Editing a nanobody against a mycobacterial DUF732 protein

The target was a DUF732 domain-containing protein from Mycobacterium: MSCVKWLATSVILLAAALQFATPASADQTDDDFLAALKKHGIVFANRDAAIATGHRVCTGLDADQTPANLVLSLVKDTDLSAHVAGYFFGAAVNSYCPQYRPDTP

The starting binder was a nanobody of 124 residues: QVQLQESGGGLVQAGGSLRLSCAASGRTSGLLAMGWFRQAPGKEREFVAAINLLTGKTYDADSVKGRFAISRDNAKNTVYLQMNSLKPEDTAVYYCAAGEIARRKFTEDEVDYWGQGTQVTVSS

The two are predicted to dock like this:
Amino acid sequence: MSCVKWLATSVILLAAALQFATPASADQTDDDFLAALKKHGIVFANRDAAIATGHRVCTGLDADQTPANLVLSLVKDTDLSAHVAGYFFGAAVNSYCPQYRPDTP
Amino acid sequence: QVQLQESGGGLVQAGGSLRLSCAASGRTSGLLAMGWFRQAPGKEREFVAAINLLTGKTYDADSVKGRFAISRDNAKNTVYLQMNSLKPEDTAVYYCAAGEIARRKFTEDEVDYWGQGTQVTVSS
């Protein structure tokens, strides 16, 4: 005589749909960079050109160029206004080379 | 290490239209300007049109203003030169040009990469 197993009401564990975060990637960092610029009303025609120009800021800092000279170079080399170039510089540092940010706020 | 490949040149009658294409390949992410120059027989190469890849602004030489339009396909690293109301004076070899600097006007000294050129011949 087998015992009745009333415990067979199995827990239907609904595997919660795992919200798979996309892997941390250059694309996610790039999105944050462009979003920071957009917050200040700065939108570019070419995403790849903006990202590459952002990396040039960090390359310049690695080569011991001063922030002032890099902002001036942005104005001269990209035809950005000084105002836009200043925000661009800050966003690029924050996204791509945060070691060059001023001390913590 | 950018390669530029022009296409779309040929023979066309005066008043006709032609569309030039230039495809950029290789390490294109650093490009800030693309454009077109032309050289007619016995003349110096002259600026035709350019686009600032960062801002999307376009620039035209006075000799082609209102007749030629430069545009870009962002997805394909390709620029186009739409050429309308063509004149025999537009007969030239048209060169695609690209640069890593995009100052107000795209000058020959700012060109880092050249295509091999495509012939445009406008018959009267």

The site combined helical target residues, including Ala49, Ala50, Arg56 and Lys76 through Thr78, with the loop residues Phe44 through Asn46, Asp79 and Leu80. No experiment stood behind the structures or the outcomes; all were computed predictions. Numbering runs sequentially along each chain rather than by an antibody scheme, and residues belong to the nanobody unless assigned to the target. Each variant was made from the template, the best design up to that point.

1. The variant with Leu54 to Phe, Glu100 to Gln and Ala102 to Arg, set against the template, was predicted to be a far weaker binder. In CDR2, Leu54 had nestled among target Phe44, Ala49, Ala50, Thr78 and Leu80, while the two CDR3 residues made backbone hydrogen bonds to target Arg56 and Asp77. The variant could not be placed reliably, and no single edit could be blamed.

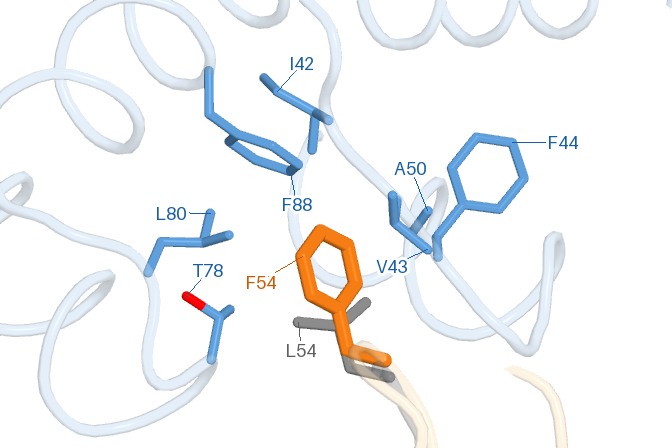
Leu54 to Phe, with the old side chain gray, the new one orange, and target residues including Phe44, Ala50 and Leu80 blue. Dashes in these pictures mark polar contacts in a single prediction; the text follows the consensus of the predictions, so the two can differ.

2. Leu53 to Tyr, Thr55 to Ala and Tyr59 to Leu together gave a predicted binder that was much worse. Of these CDR2 residues, Leu53 and Thr55 had only grazed the target, but Tyr59 had hydrogen-bonded to target Asp79. Leucine cannot make that bond, although without a dependable model of the complex the cause remained open.

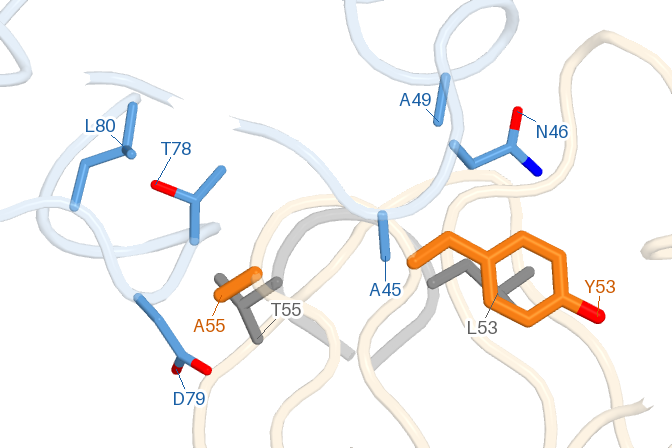
Leu53 to Tyr and Thr55 to Ala, near target Ala45, Asn46, Ala49 and Leu80.

3. When Ile101 to Trp was applied, binding was expected to weaken sharply. This CDR3 isoleucine had rested against target Asp77, and with tryptophan no convincing arrangement emerged. The large indole ring probably needed more room than the site offered.

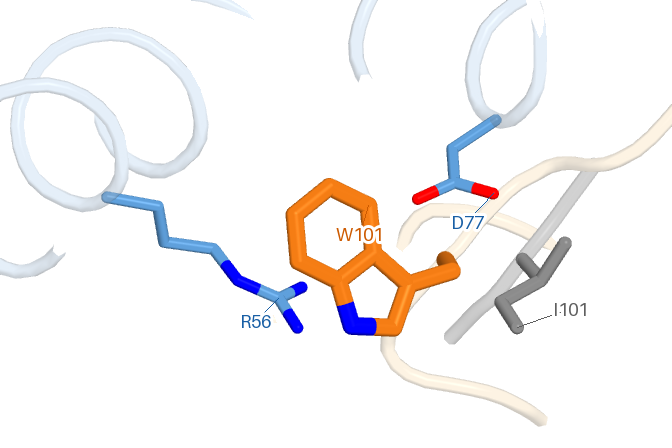
Ile101 to Trp, beside target Arg56 and Asp77.

4. The Leu53 to Val variant was predicted to be a stronger binder and became the template. Leucine had brushed target Ala45, Asn46 and Ala49, whereas valine settled against target Asn46. Framework Asn74 also gained packing and a hydrogen bond with that asparagine, suggesting that the shorter side chain allowed a closer approach.

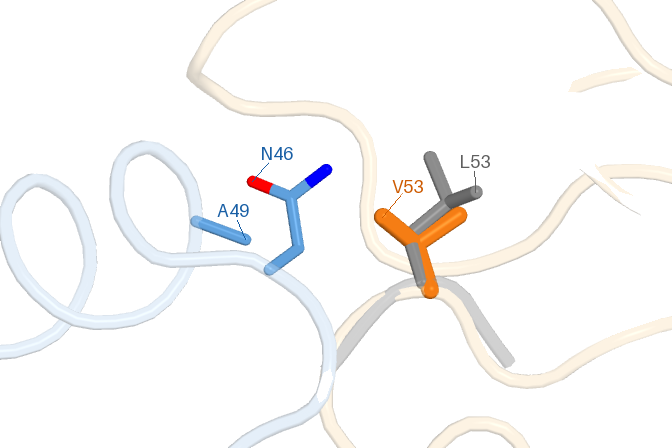
Leu53 to Val, beside target Asn46 and Ala49.

5. For Asn52 to His, the prediction was a much worse binder. This CDR2 asparagine had hydrogen-bonded to the backbone of target Thr78, and the variant had no well-defined binding mode. A bulkier ring may have been unable to reproduce the geometry of the amide.

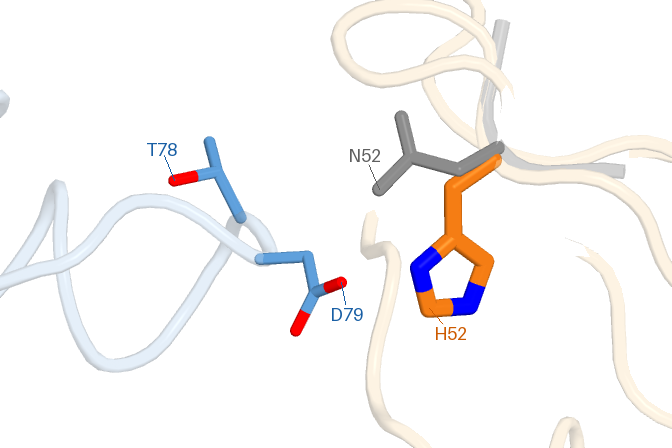
Asn52 to His, beside target Thr78 and Asp79.

6. With Leu54 to Glu, binding was expected to weaken greatly. Leucine had occupied the largely nonpolar patch around target Phe44 and Leu80, its backbone bonded to that of target Ala45. No reliable complex was found with glutamate, plausibly because burying a charge there would strip away its water without supplying a partner.

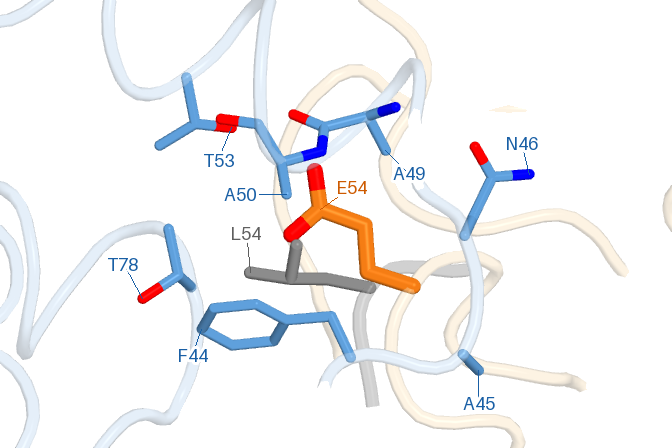
Leu54 to Glu, laid onto the template's pose among target residues including Phe44, Ala49, Ala50 and Thr78.

7. The Ile101 to Val variant, set against the template, was computed to be a far stronger binder, and the edit was kept. Both side chains lay against target Asp77, so the contacts did not explain the gain. Taken with the tryptophan result, it suggested a tight space in which even one extra carbon mattered.

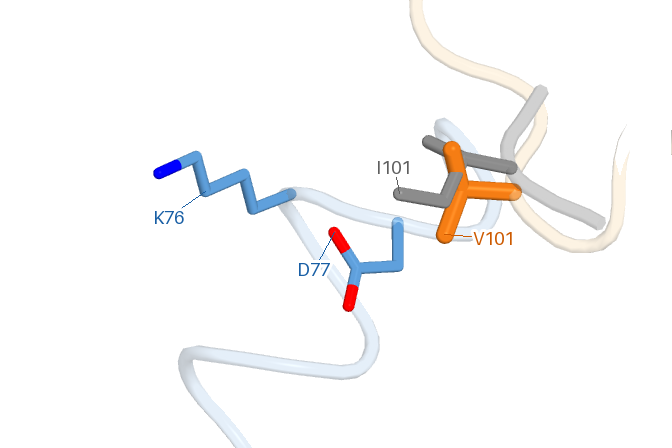
Ile101 to Val, beside target Lys76 and Asp77.

8. Val53 to Leu, Glu100 to Tyr and Val101 to Ile were predicted to make a much worse binder. Position 53 loosened, and Asn74 lost its hold on target Ala45 and Asn46, although Arg103 gained a bond to the backbone of target Lys76. Positions 100 and 101 kept their contacts. Undoing both valine edits was the likeliest cause.

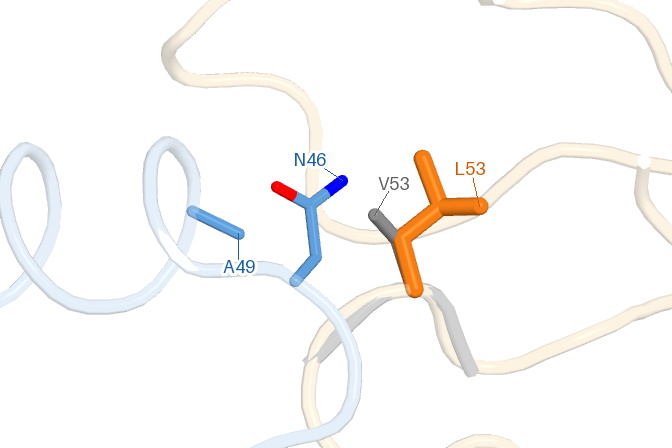
Val53 to Leu, beside target Asn46 and Ala49.

9. When Ser29 to Arg, Gly30 to Asp and Arg103 to Met were applied, binding was expected to stay about the same, and the template stood. In CDR1, position 29 remained peripheral and position 30 lost its backbone bond to target Arg56. The salt bridge from Arg103 to target Asp77 disappeared, as did the bond from Tyr59 to target Asp79. Possibly in compensation, a like-charge encounter with target Lys76 was relieved, Ala102 met target Thr78, and Arg104 bonded to the backbone of target Val75.

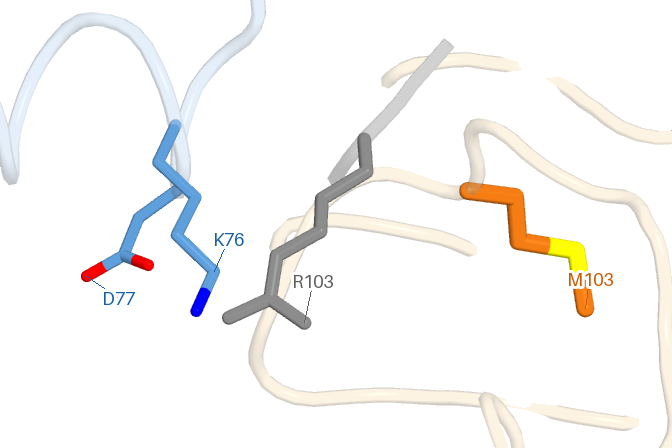
Arg103 to Met, near target Lys76 and Asp77.

10. The Glu100 to Lys variant was predicted to be a roughly equivalent binder and was not kept. The hydrogen bond to target Arg56 came from the backbone and survived, which may be why reversing the charge mattered so little.

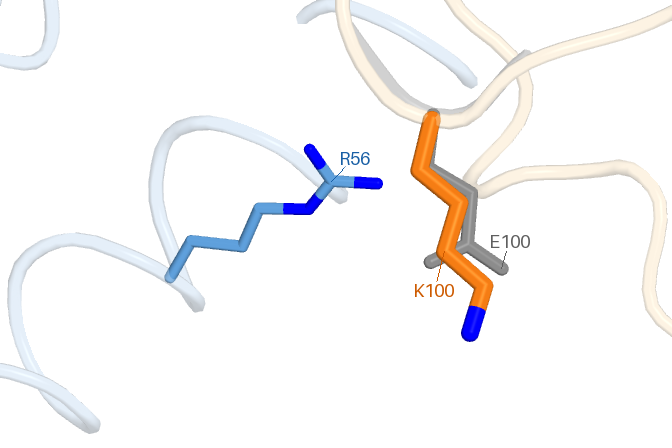
Glu100 to Lys, beside target Arg56.

11. For Gly30 to Ser, Glu100 to Gln and Arg103 to Tyr, the computed verdict was a much worse binder. The first two positions had made backbone bonds to target Arg56, and Arg103 had paired with target Asp77. No trustworthy complex remained. All three positions had tolerated other edits, so the old contacts offered no clear explanation.

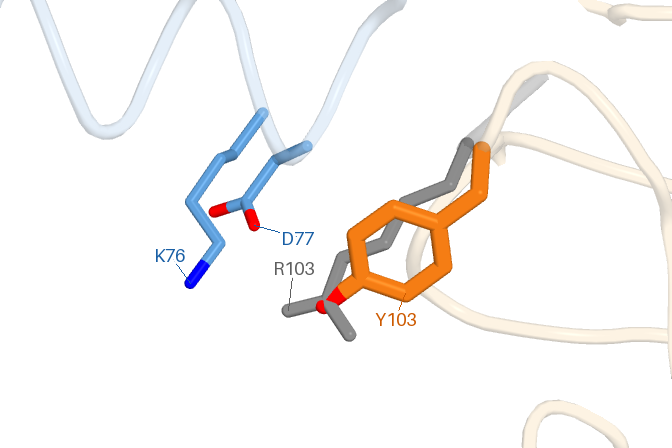
Arg103 to Tyr, near target Lys76 and Asp77.

12. When Gly30 to Gln, Ala102 to Met and Arg104 to Ser were applied, binding was expected to strengthen, and all three entered the template. Position 102 kept its backbone bonds with target Asp77 and Asp79 and added target Thr78 as a partner. Position 104 gave up its salt bridge to target Asp79, while Lys57 in CDR2 formed one. Gln30 only skimmed target Ala52 and Arg56, without glycine's backbone bond. Better backbone pairing may have helped, but no edit was tested alone.

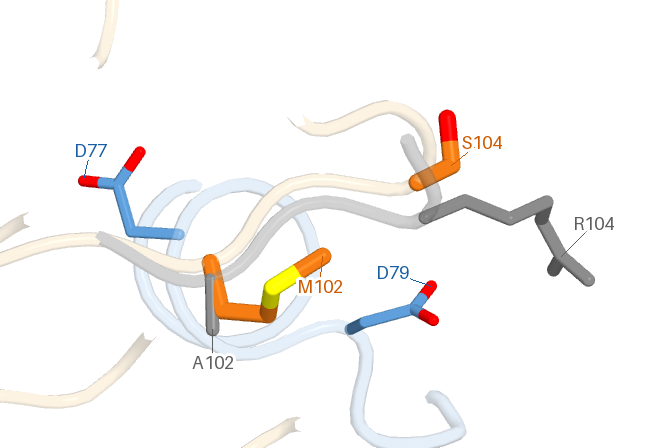
Ala102 to Met and Arg104 to Ser, near target Asp77 and Asp79.

13. The Glu100 to Phe variant was modelled as about equal in binding to the template, which was retained. The backbone bond to target Arg56 again persisted, supporting the inference that this side chain contributed little.

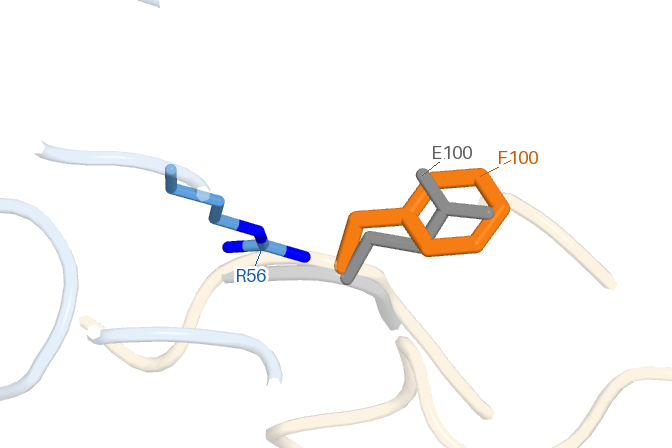
Glu100 to Phe, beside target Arg56.

14. Met34 to Glu, Val101 to Pro and Ser104 to Arg drew a prediction of much worse binding. Proline still lay against target Asp77, but backbone bonds from Glu100 to target Arg56 and from Met102 to target Asp79 were lost. Arg104 merely grazed target Lys76, and position 34 had no lasting target contact in either form. Proline may have distorted CDR3, or glutamate may have disturbed a normally buried position.

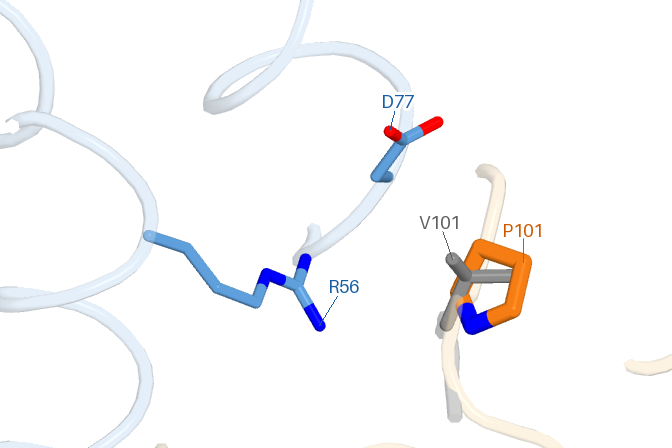
Val101 to Pro, beside target Arg56 and Asp77.

15. With Gln30 to Gly, Glu100 to Arg and Ser104 to Arg, binding was expected to weaken. Positions 30 and 104 still touched the target lightly, and position 100 kept its backbone bond, leaving the decline unexplained. Met102 remained, so it did not by itself guarantee the earlier gain.

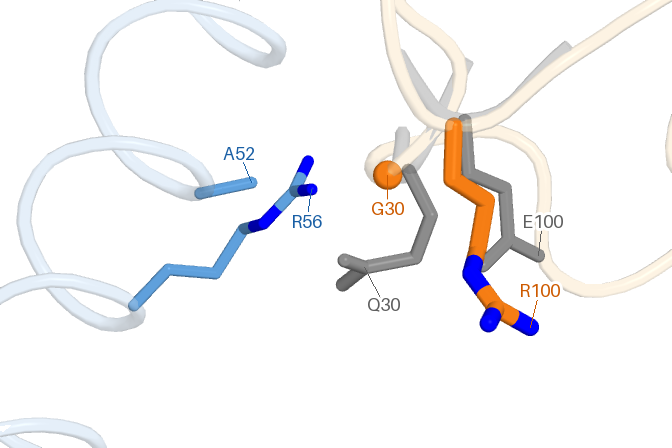
Glu100 to Arg and Gln30 to Gly, near target Ala52 and Arg56.

16. The Gly99 to Ser variant was predicted to be an essentially equivalent binder and was not adopted. Neither residue at this CDR3 position engaged the target steadily, and the small added side chain was apparently accommodated.

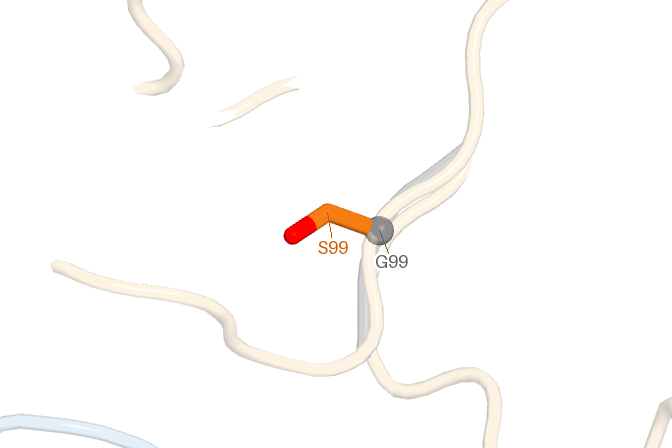
Gly99 to Ser, with no target residue close enough to be drawn.

17. For Leu32 to Phe, Thr55 to Val and Tyr59 to His, the prediction was a far poorer binder. Leu32 in CDR1 had lightly touched target Ala49, Thr53, Arg56, Asp77 and Thr78, Thr55 had skirted target Ala45 and Leu80, and Tyr59 had bonded to target Asp79. The variant could not be positioned with confidence. Crowding by phenylalanine and the shorter reach of histidine were both possible causes.

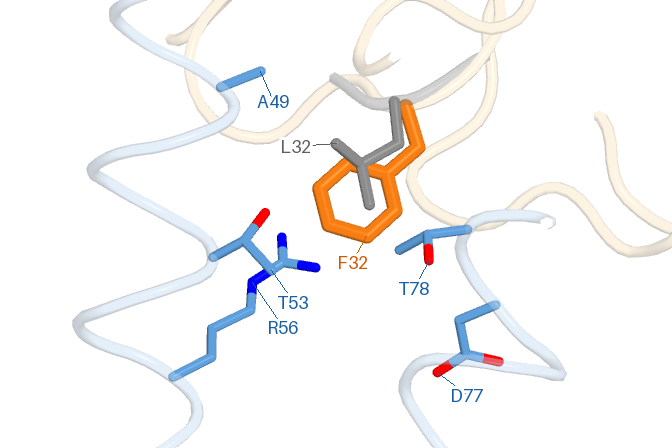
Leu32 to Phe, among target Ala49, Thr53, Arg56, Asp77 and Thr78.

18. When Val53 to Thr, Arg103 to Gln and Ser104 to His were applied, binding was expected to weaken greatly. Thr53 sat loosely, and Asn74 parted from target Asn46. Gln103 lay against target Lys76 but lacked the salt bridge to target Asp77, Met102 lost its bond to target Thr78, and His104 stayed marginal. Threonine is shaped like valine, so its polarity may have contributed, though the edits could not be separated.

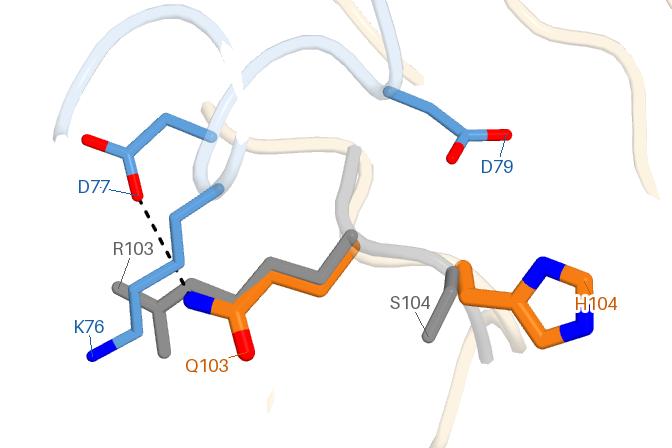
Arg103 to Gln and Ser104 to His, near target Lys76, Asp77 and Asp79.

The best design overall was variant 12, which carried Gly30 to Gln, Leu53 to Val, Ile101 to Val, Ala102 to Met and Arg104 to Ser. It was predicted to bind far better than the starting nanobody, with a confidently modelled interface.

Its sequence was: QVQLQESGGGLVQAGGSLRLSCAASGRTSQLLAMGWFRQAPGKEREFVAAINVLTGKTYDADSVKGRFAISRDNAKNTVYLQMNSLKPEDTAVYYCAAGEVMRSKFTEDEVDYWGQGTQVTVSS

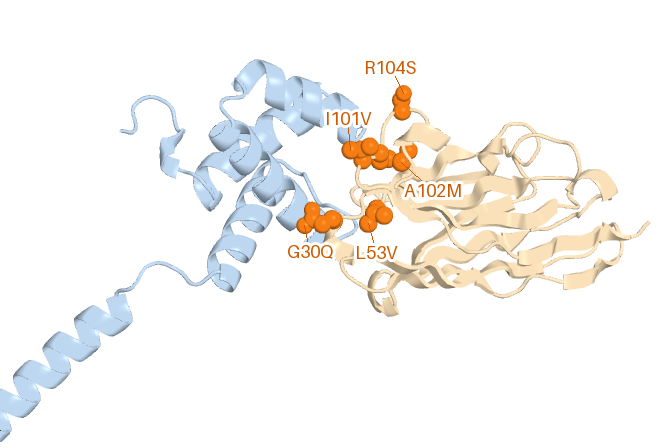
The whole final complex, with the target pale blue, the binder pale orange and the side chains that differ from the start as orange spheres.

Against this target, the predictions favored an interface carried by CDR2 and CDR3. In CDR2 they favored leucine at 54 for the nonpolar patch, asparagine at 52 for the backbone of target Thr78, and a compact, nonpolar valine at 53, with framework Asn74 joining it on target Asn46. Lys57 and Tyr59 supplied partners for target Asp79. In CDR3 they favored valine at 101 and backbone pairing from 102 to target Asp77 through Asp79, seen with Met102 alongside Gln30 and Ser104. Position 100 accepted either charge or an aromatic ring, and the Arg103 salt bridge was dispensable in one combination.

The predictions disfavored a negative charge at 54, histidine at 52 and bulk at 101. Less certainly, since other edits accompanied them, they also disfavored aromatic rings at 32, 53 and 54, threonine at 53 and proline at 101.